# A nanobody against ribosomal protein uS3

The target was small ribosomal subunit protein uS3 from a Candidatus Parcubacteria bacterium.

Target sequence: MGQKVHPTAFRIGQTTNWISRWFTSRMYRKFLAQDVALRRFLAAKTDKAGIAKVEIERSGATTTVIISTSRPGVLVGRGGGGIEALKKDFVRLLGAQDREVRVEVREVRRPDSEAPLIAQLVAQELLKRLPFRRVMRQTITKVMQSRDVRGAKIMLSGRLGGSEMSRSEMLQQGQLPLQSLRANIDYAQKHTFTPYGVIGVKVWIYKGEVFDESAKLKGQSSP

Starting nanobody, numbered sequentially along the chain: QVQLVESGGGLVQAGGSLRLSCAASGSISSINSMGWYRQAPGKERELVAAISSGGSTNYADSVKGRFTISRDNAKNTVYLQMNSLKPEDTAVYYCNFNLFSRLPGRYIFDLYWGKGTPVTVSS

Co-folded model of the target and the binder:
Amino acid sequence: MGQKVHPTAFRIGQTTNWISRWFTSRMYRKFLAQDVALRRFLAAKTDKAGIAKVEIERSGATTTVIISTSRPGVLVGRGGGGIEALKKDFVRLLGAQDREVRVEVREVRRPDSEAPLIAQLVAQELLKRLPFRRVMRQTITKVMQSRDVRGAKIMLSGRLGGSEMSRSEMLQQGQLPLQSLRANIDYAQKHTFTPYGVIGVKVWIYKGEVFDESAKLKGQSSP
Amino acid sequence: QVQLVESGGGLVQAGGSLRLSCAASGSISSINSMGWYRQAPGKERELVAAISSGGSTNYADSVKGRFTISRDNAKNTVYLQMNSLKPEDTAVYYCNFNLFSRLPGRYIFDLYWGKGTPVTVSS
Repeated sequence: MGQKVHPTAFRIGQTTNWISRWFTSRMYRKFLAQDVALRRFLAAKTDKAGIAKVEIERSGATTTVIISTSRPGVLVGRGGGGIEALKKDFVRLLGAQDREVRVEVREVRRPDSEAPLIAQLVAQELLKRLPFRRVMRQTITKVMQSRDVRGAKIMLSGRLGGSEMSRSEMLQQGQLPLQSLRANIDYAQKHTFTPYGVIGVKVWIYKGEVFDESAKLKGQSSP
Repeated sequence: QVQLVESGGGLVQAGGSLRLSCAASGSISSINSMGWYRQAPGKERELVAAISSGGSTNYADSVKGRFTISRDNAKNTVYLQMNSLKPEDTAVYYCNFNLFSRLPGRYIFDLYWGKGTPVTVSS
């Protein structure tokens, strides 16, 4: 398999399906570029906030940005001062200066089962120069303790431990049915910049199979 | 849904005064701040004045000492008193309201704009 599905590209398709059928390919590319720019800005500006997901929806006169975070207080700031500082940049980056804007900040309930948060944690611990095998072991144990996690995989690539040669090392616990279309697998990738070069962090978290909720209700109540 | 309605714009001679008002209608959560922006033809929209819920004000350098922003929380209305008007103040003036709602597990921030009211200052 040459390429993995990038969470950002996948979410754009899921979030704005009906809108994408009405836009030209030029408008679609513009919106995608704006989405990437916003995500990079948030990563650079609010690194401590623990952002798991950013969803952007454009509907009618309103642009909505939904930010899922493990630490909403860091992002919002005291009395909302932090988010006021960010709103000017959101409007500029999204080209929404004459549009209604909604920003929703949602608290993540189970941070240890969110692959983006786990990738951020691993990257931060590698920057503290903690032994990478210890980081992998402690992290995967922590992830597997969450009730909604059925399996997890962590892969590190690069000059691990400052070695002269690049290599990949991985650790996996539990199930990871990558070929199942019903498998709810949360994936994230993050690069961290060490004195020896870039280390790639990849995280997979399997949360079980996803079923249509209406079908589940019909199966339980049996007409 | 919140709708903002500006009034008070128009044509005035240089040195004159205008008072803009902007009222919010509809269901309103807590208003965090209100402001006035302006946009001259061919230019970017720029901040003129802003006022926080605590009453702190902020003005663009080009209007300090001439313009005064105020708010009436009971009426959900923001005002801009514009004195000593100059031809370079000619623009479309827009109000905005920033709303904040705190719900269990969520923070919601809304930005609303008015439709704009033109101001022309003749020399």

All structures and changes in binding were computational predictions, with nothing measured at the bench.

## Opposite the target's E84 and K87

The first variant changed N to D at position 98 in the binder's CDR3, and computed binding went up. N98 had hydrogen bonded to the target's K87. D98 formed a salt bridge there instead, despite the like charge of the target's E84 nearby. The binder's Y37 and N96 also gained contacts with the target's V91 and K87, respectively, so the benefit may not have come from charge alone. This became the best design so far.

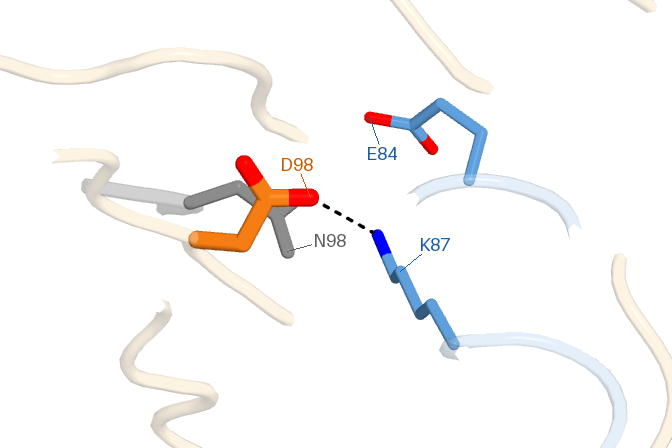
N to D at position 98 beside the target's E84 and K87, with the old side chain gray, the new one orange and target residues blue. The close-ups each come from a single predicted structure, whose polar contacts are dashed; the text follows the consensus of the predictions, so the two can differ.

Changing N to L at position 32 in CDR1 left predicted binding about the same. A hydrogen bond to the target's E84 gave way to packing against it, apparently an even trade. The substitution was set aside.

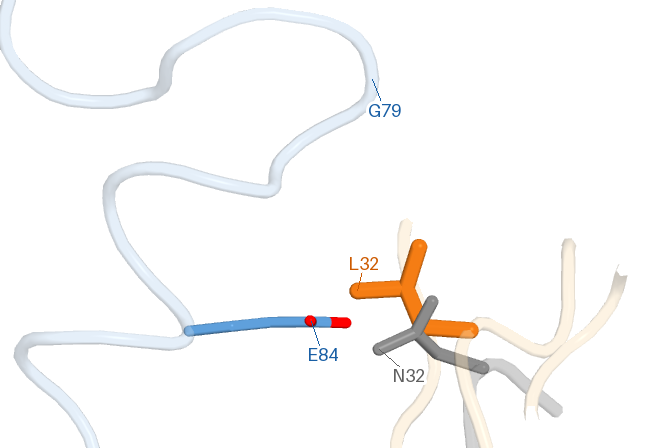
N to L at position 32, with the target's G79 and E84.

## CDR3 along the target's strand

With I to T at position 108, the modelled interface deteriorated sharply. I108 had lain against the target's R102 and E104, whose charged tips sit on greasy carbon stems. The smaller, polar threonine may have covered these poorly, although the variant had no reliable pose to inspect.

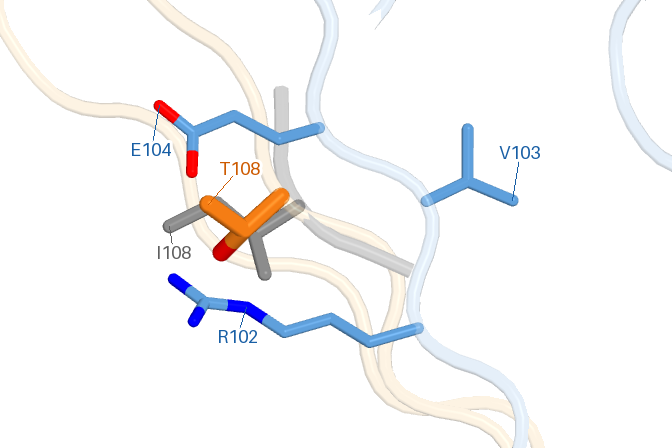
I to T at position 108, with the target's R102, V103 and E104.

The next variant combined R to L at position 106, D to E at position 110 and L to T at position 111, and it badly underperformed in silico. L106 gave up a salt bridge to the target's E104, while E110 preserved one to the target's R102. T111 kept its backbone hydrogen bond to the target's V101 but stopped packing against V101 and K87. Either loss could have mattered.

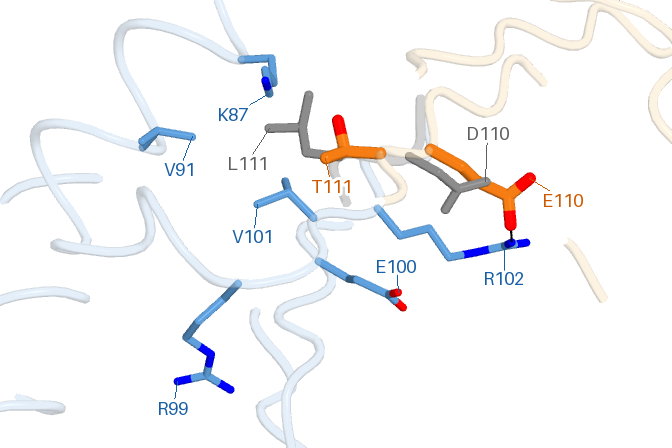
L to T at position 111 and D to E at position 110, with target residues including K87, V101 and R102.

On its own, L to S at position 111 was predicted to impair binding severely. Serine hydrogen bonded to the target's K87 but lost both the packing and the backbone bond with the target's V101. Together with the threonine variant, this suggested that a sizeable hydrophobic side chain helped anchor this end of CDR3.

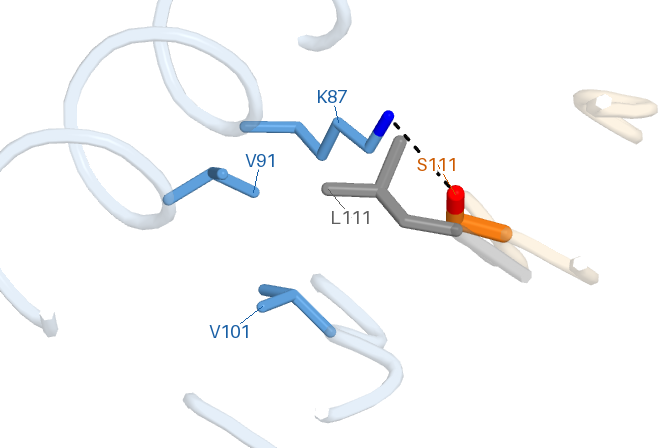
L to S at position 111, with the target's K87, V91 and V101.

Computed binding went down with S to Y at position 33, R to P at position 106 and D to W at position 110. The binder's Y33 reached the target's E84, but P106 and W110 replaced the salt bridges to the target's E104 and R102 with packing alone. The backbone bond from the binder's G105 to the target's E107 also disappeared, perhaps because proline constrained the loop.

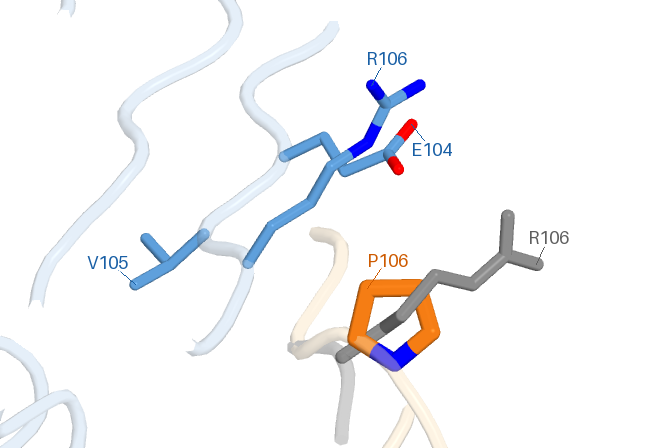
R to P at position 106, with the target's E104, V105 and R106.

Combining F to Y at position 100, Y to R at position 107 and F to Q at position 109 made the modelled interface much worse. The binder's F100 had no consistent contact, but Y107 had rested on the target's P72 and V76, and F109 on its I83. Charged and polar replacements plausibly suited this hydrophobic surface poorly, though no dependable pose emerged to show it.

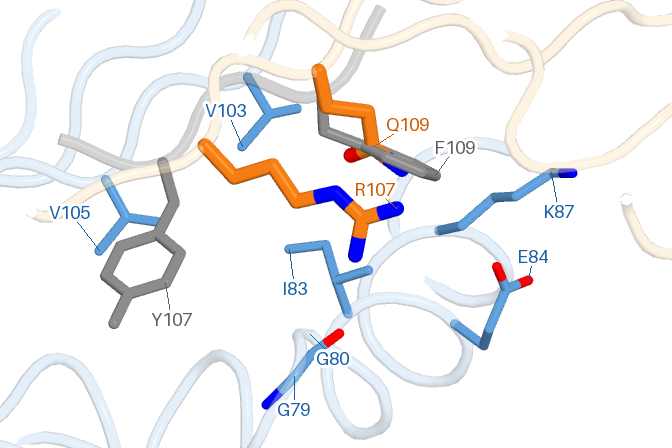
Y to R at position 107 and F to Q at position 109, laid onto the earlier design's pose, with target residues including I83, V103 and V105.

The variant with Y to H at position 112 underperformed heavily in silico. Histidine still packed against the target's E100 and even added a hydrogen bond to it, so the local contacts did not explain the drop.

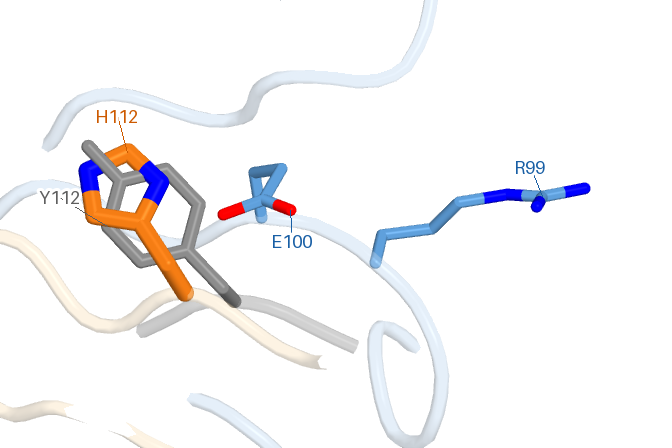
Y to H at position 112, with the target's R99 and E100.

## The helix face and the neighbouring strand

Substituting D to L at position 98 made no real difference to computed binding. Leucine only grazed the target's E84 and K87, removing both the salt bridge and the nearby repulsion. Those effects may have cancelled, and the bridge appeared dispensable. D98 was retained.

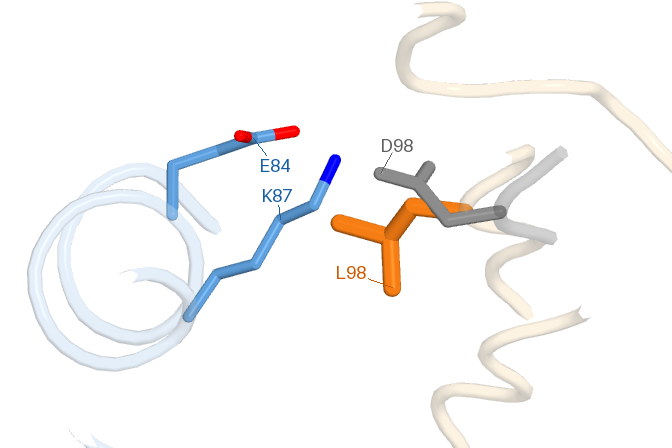
D to L at position 98, with the target's E84 and K87.

With S to F at position 33, computed binding fell steeply. Serine had hardly reached the target's K87, whereas phenylalanine pressed against its E84. As with tyrosine earlier, a bulky ring may have been a poor neighbour for that carboxylate.

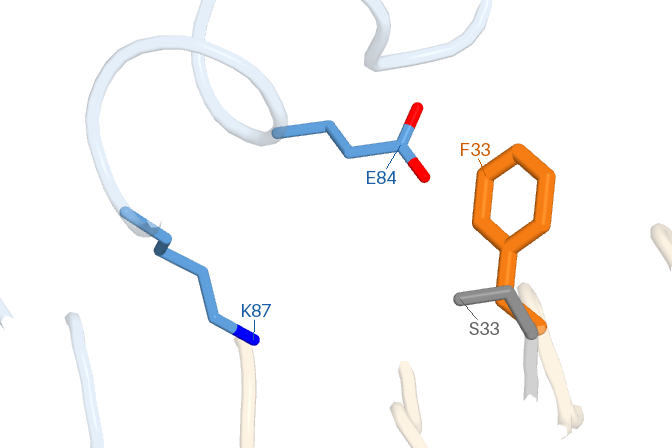
S to F at position 33, with the target's E84 and K87.

Changing I to F at position 108 was predicted to impair binding. The ring touched the same target residues, R102 and E104. It cost less than threonine had, suggesting that hydrophobicity helped here but that isoleucine's shape fitted better.

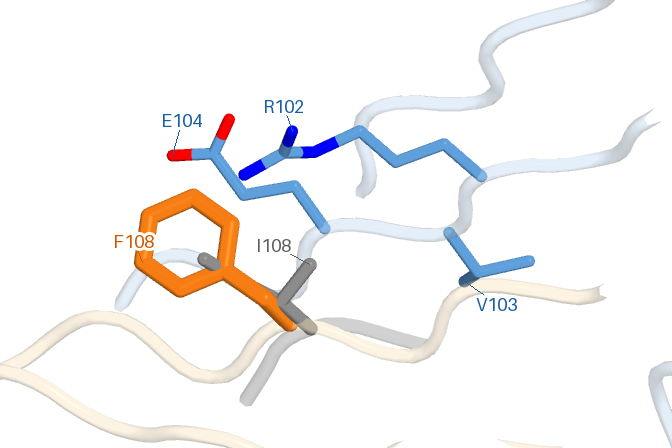
I to F at position 108, with the target's R102, V103 and E104.

The modelled interface deteriorated with G to F at position 105, L to S at position 111 and Y to F at position 112. F105 kept its backbone bond and added packing against the target's E107 and R109. S111 again lost the target's V101, and F112 had no lasting contact. The decline was milder than with S111 alone, so the other substitutions may have partly compensated.

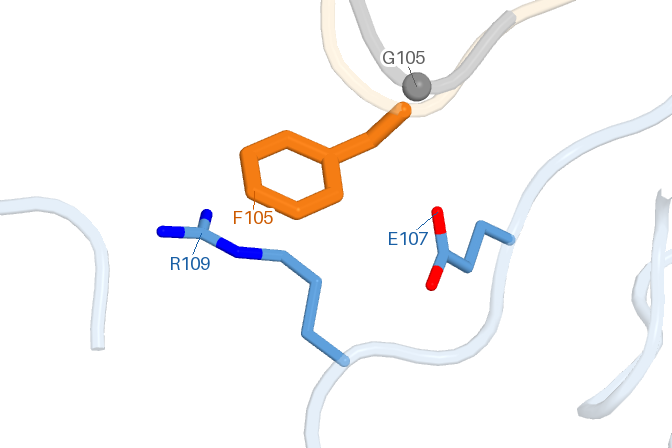
G to F at position 105, with the target's E107 and R109.

Next came N to P at position 96, G to L at position 105 and D to Q at position 110, which together sent computed binding far down. Proline could not reproduce N96's hydrogen bond to the target's K87, and neutral glutamine could not form D110's salt bridge to its R102. With the pose uncertain, no single cause could be identified.

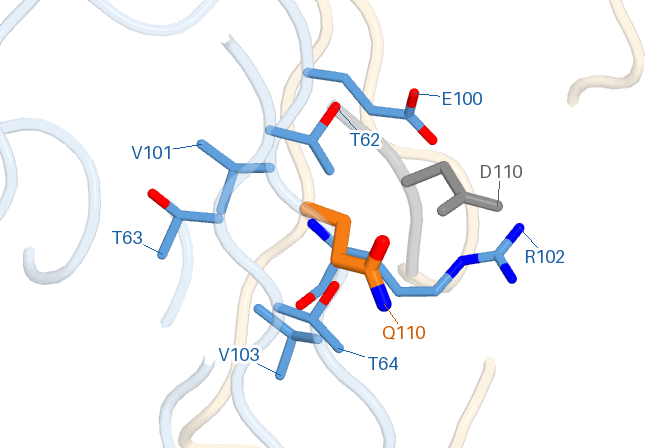
D to Q at position 110, laid onto the earlier design's pose, with target residues including E100, V101 and R102.

## CDR1 and CDR3 around the target's I83

A variant with N to L at position 32, F to L at position 109 and Y to F at position 112 outperformed the best design so far in silico. The pose shifted. L32 packed against the target's G80 and E84, while L109 kept its I83 contact and V103 backbone bond and also reached K87. F112 let go of the target's E100. Elsewhere, the binder's F100 met the target's V76, and its S53 hydrogen bonded to E84. Since L32 alone had been neutral, the gain could only be credited to the combination. All three substitutions were carried forward.

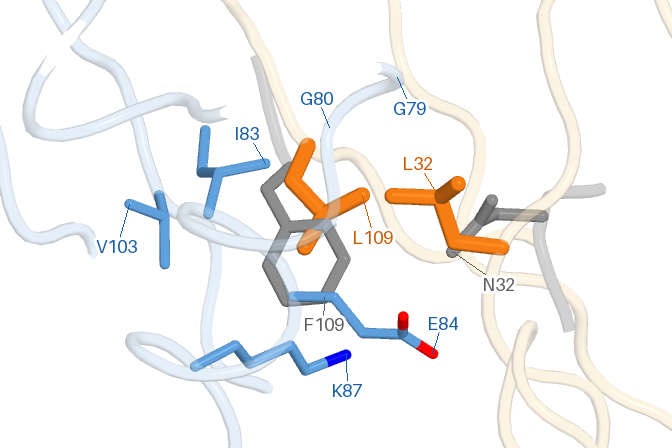
F to L at position 109 and N to L at position 32, with target residues including G80, I83, E84 and K87.

On that background, M to E at position 34 in CDR1 was predicted to improve binding, and it was kept. Neither side chain made steady contact with the target. The binder's I108 gained packing on the target's R102 while S53 lost its bonds to E84, but these changes offered no clear explanation.

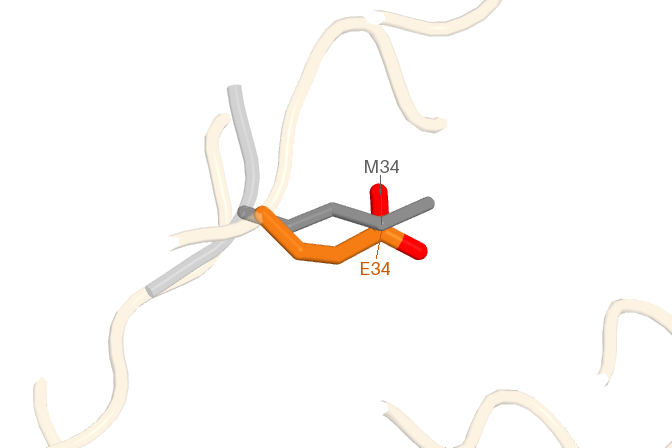
M to E at position 34, with no target residue close enough to be drawn.

Changing L to V at position 109 caused a large drop in computed binding. Valine kept the contact with the target's I83 and the backbone bond to V103, but no longer touched E84 or K87. The binder's S33 also lost a hydrogen bond to E84. Valine was probably too short for a space that leucine or phenylalanine could fill, and L109 stayed.

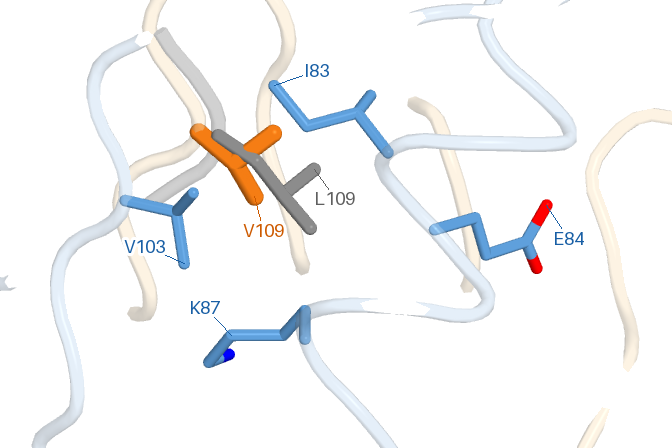
L to V at position 109, with the target's I83, E84, K87 and V103.

## The whole interface

The best design overall carried L32, E34, D98, L109 and F112. It far outperformed the starting nanobody in silico, with a confidently modelled interface.

Final sequence: QVQLVESGGGLVQAGGSLRLSCAASGSISSILSEGWYRQAPGKERELVAAISSGGSTNYADSVKGRFTISRDNAKNTVYLQMNSLKPEDTAVYYCNFDLFSRLPGRYILDLFWGKGTPVTVSS

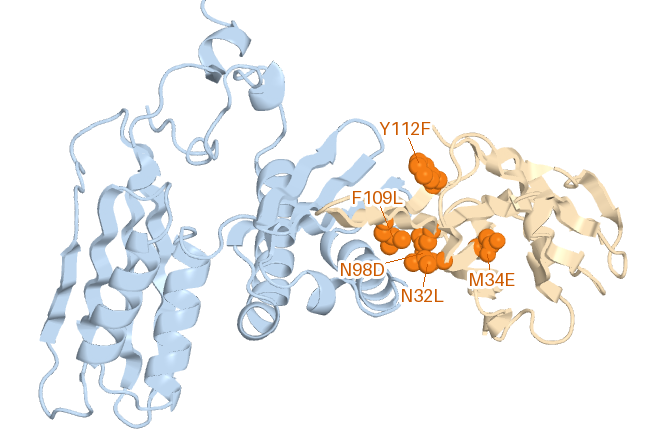
The final complex, with the target pale blue, the binder pale orange and side chains that differ from the start shown as orange spheres.

The predictions favored a CDR3 running alongside the target's strand, with binder positions 105, 107, 109 and 111 making backbone hydrogen bonds to the target's E107, V105, V103 and V101, respectively. Substantial hydrophobic side chains accompanied this pairing: Y107 on the target's P72 and V76, F100 and L109 around its I83, L111 on its V101, and I108 across its R102 and E104.

The preferred models also kept salt bridges from the binder's R106 to the target's E104 and from its D110 to the target's R102, though neither was tested alone. Position 98 accepted aspartate or leucine, and position 32 asparagine or leucine. The predictions argued against small polar residues at binder positions 108 and 111, phenylalanine at 108, valine at 109, aromatic bulk at 33 and histidine at 112.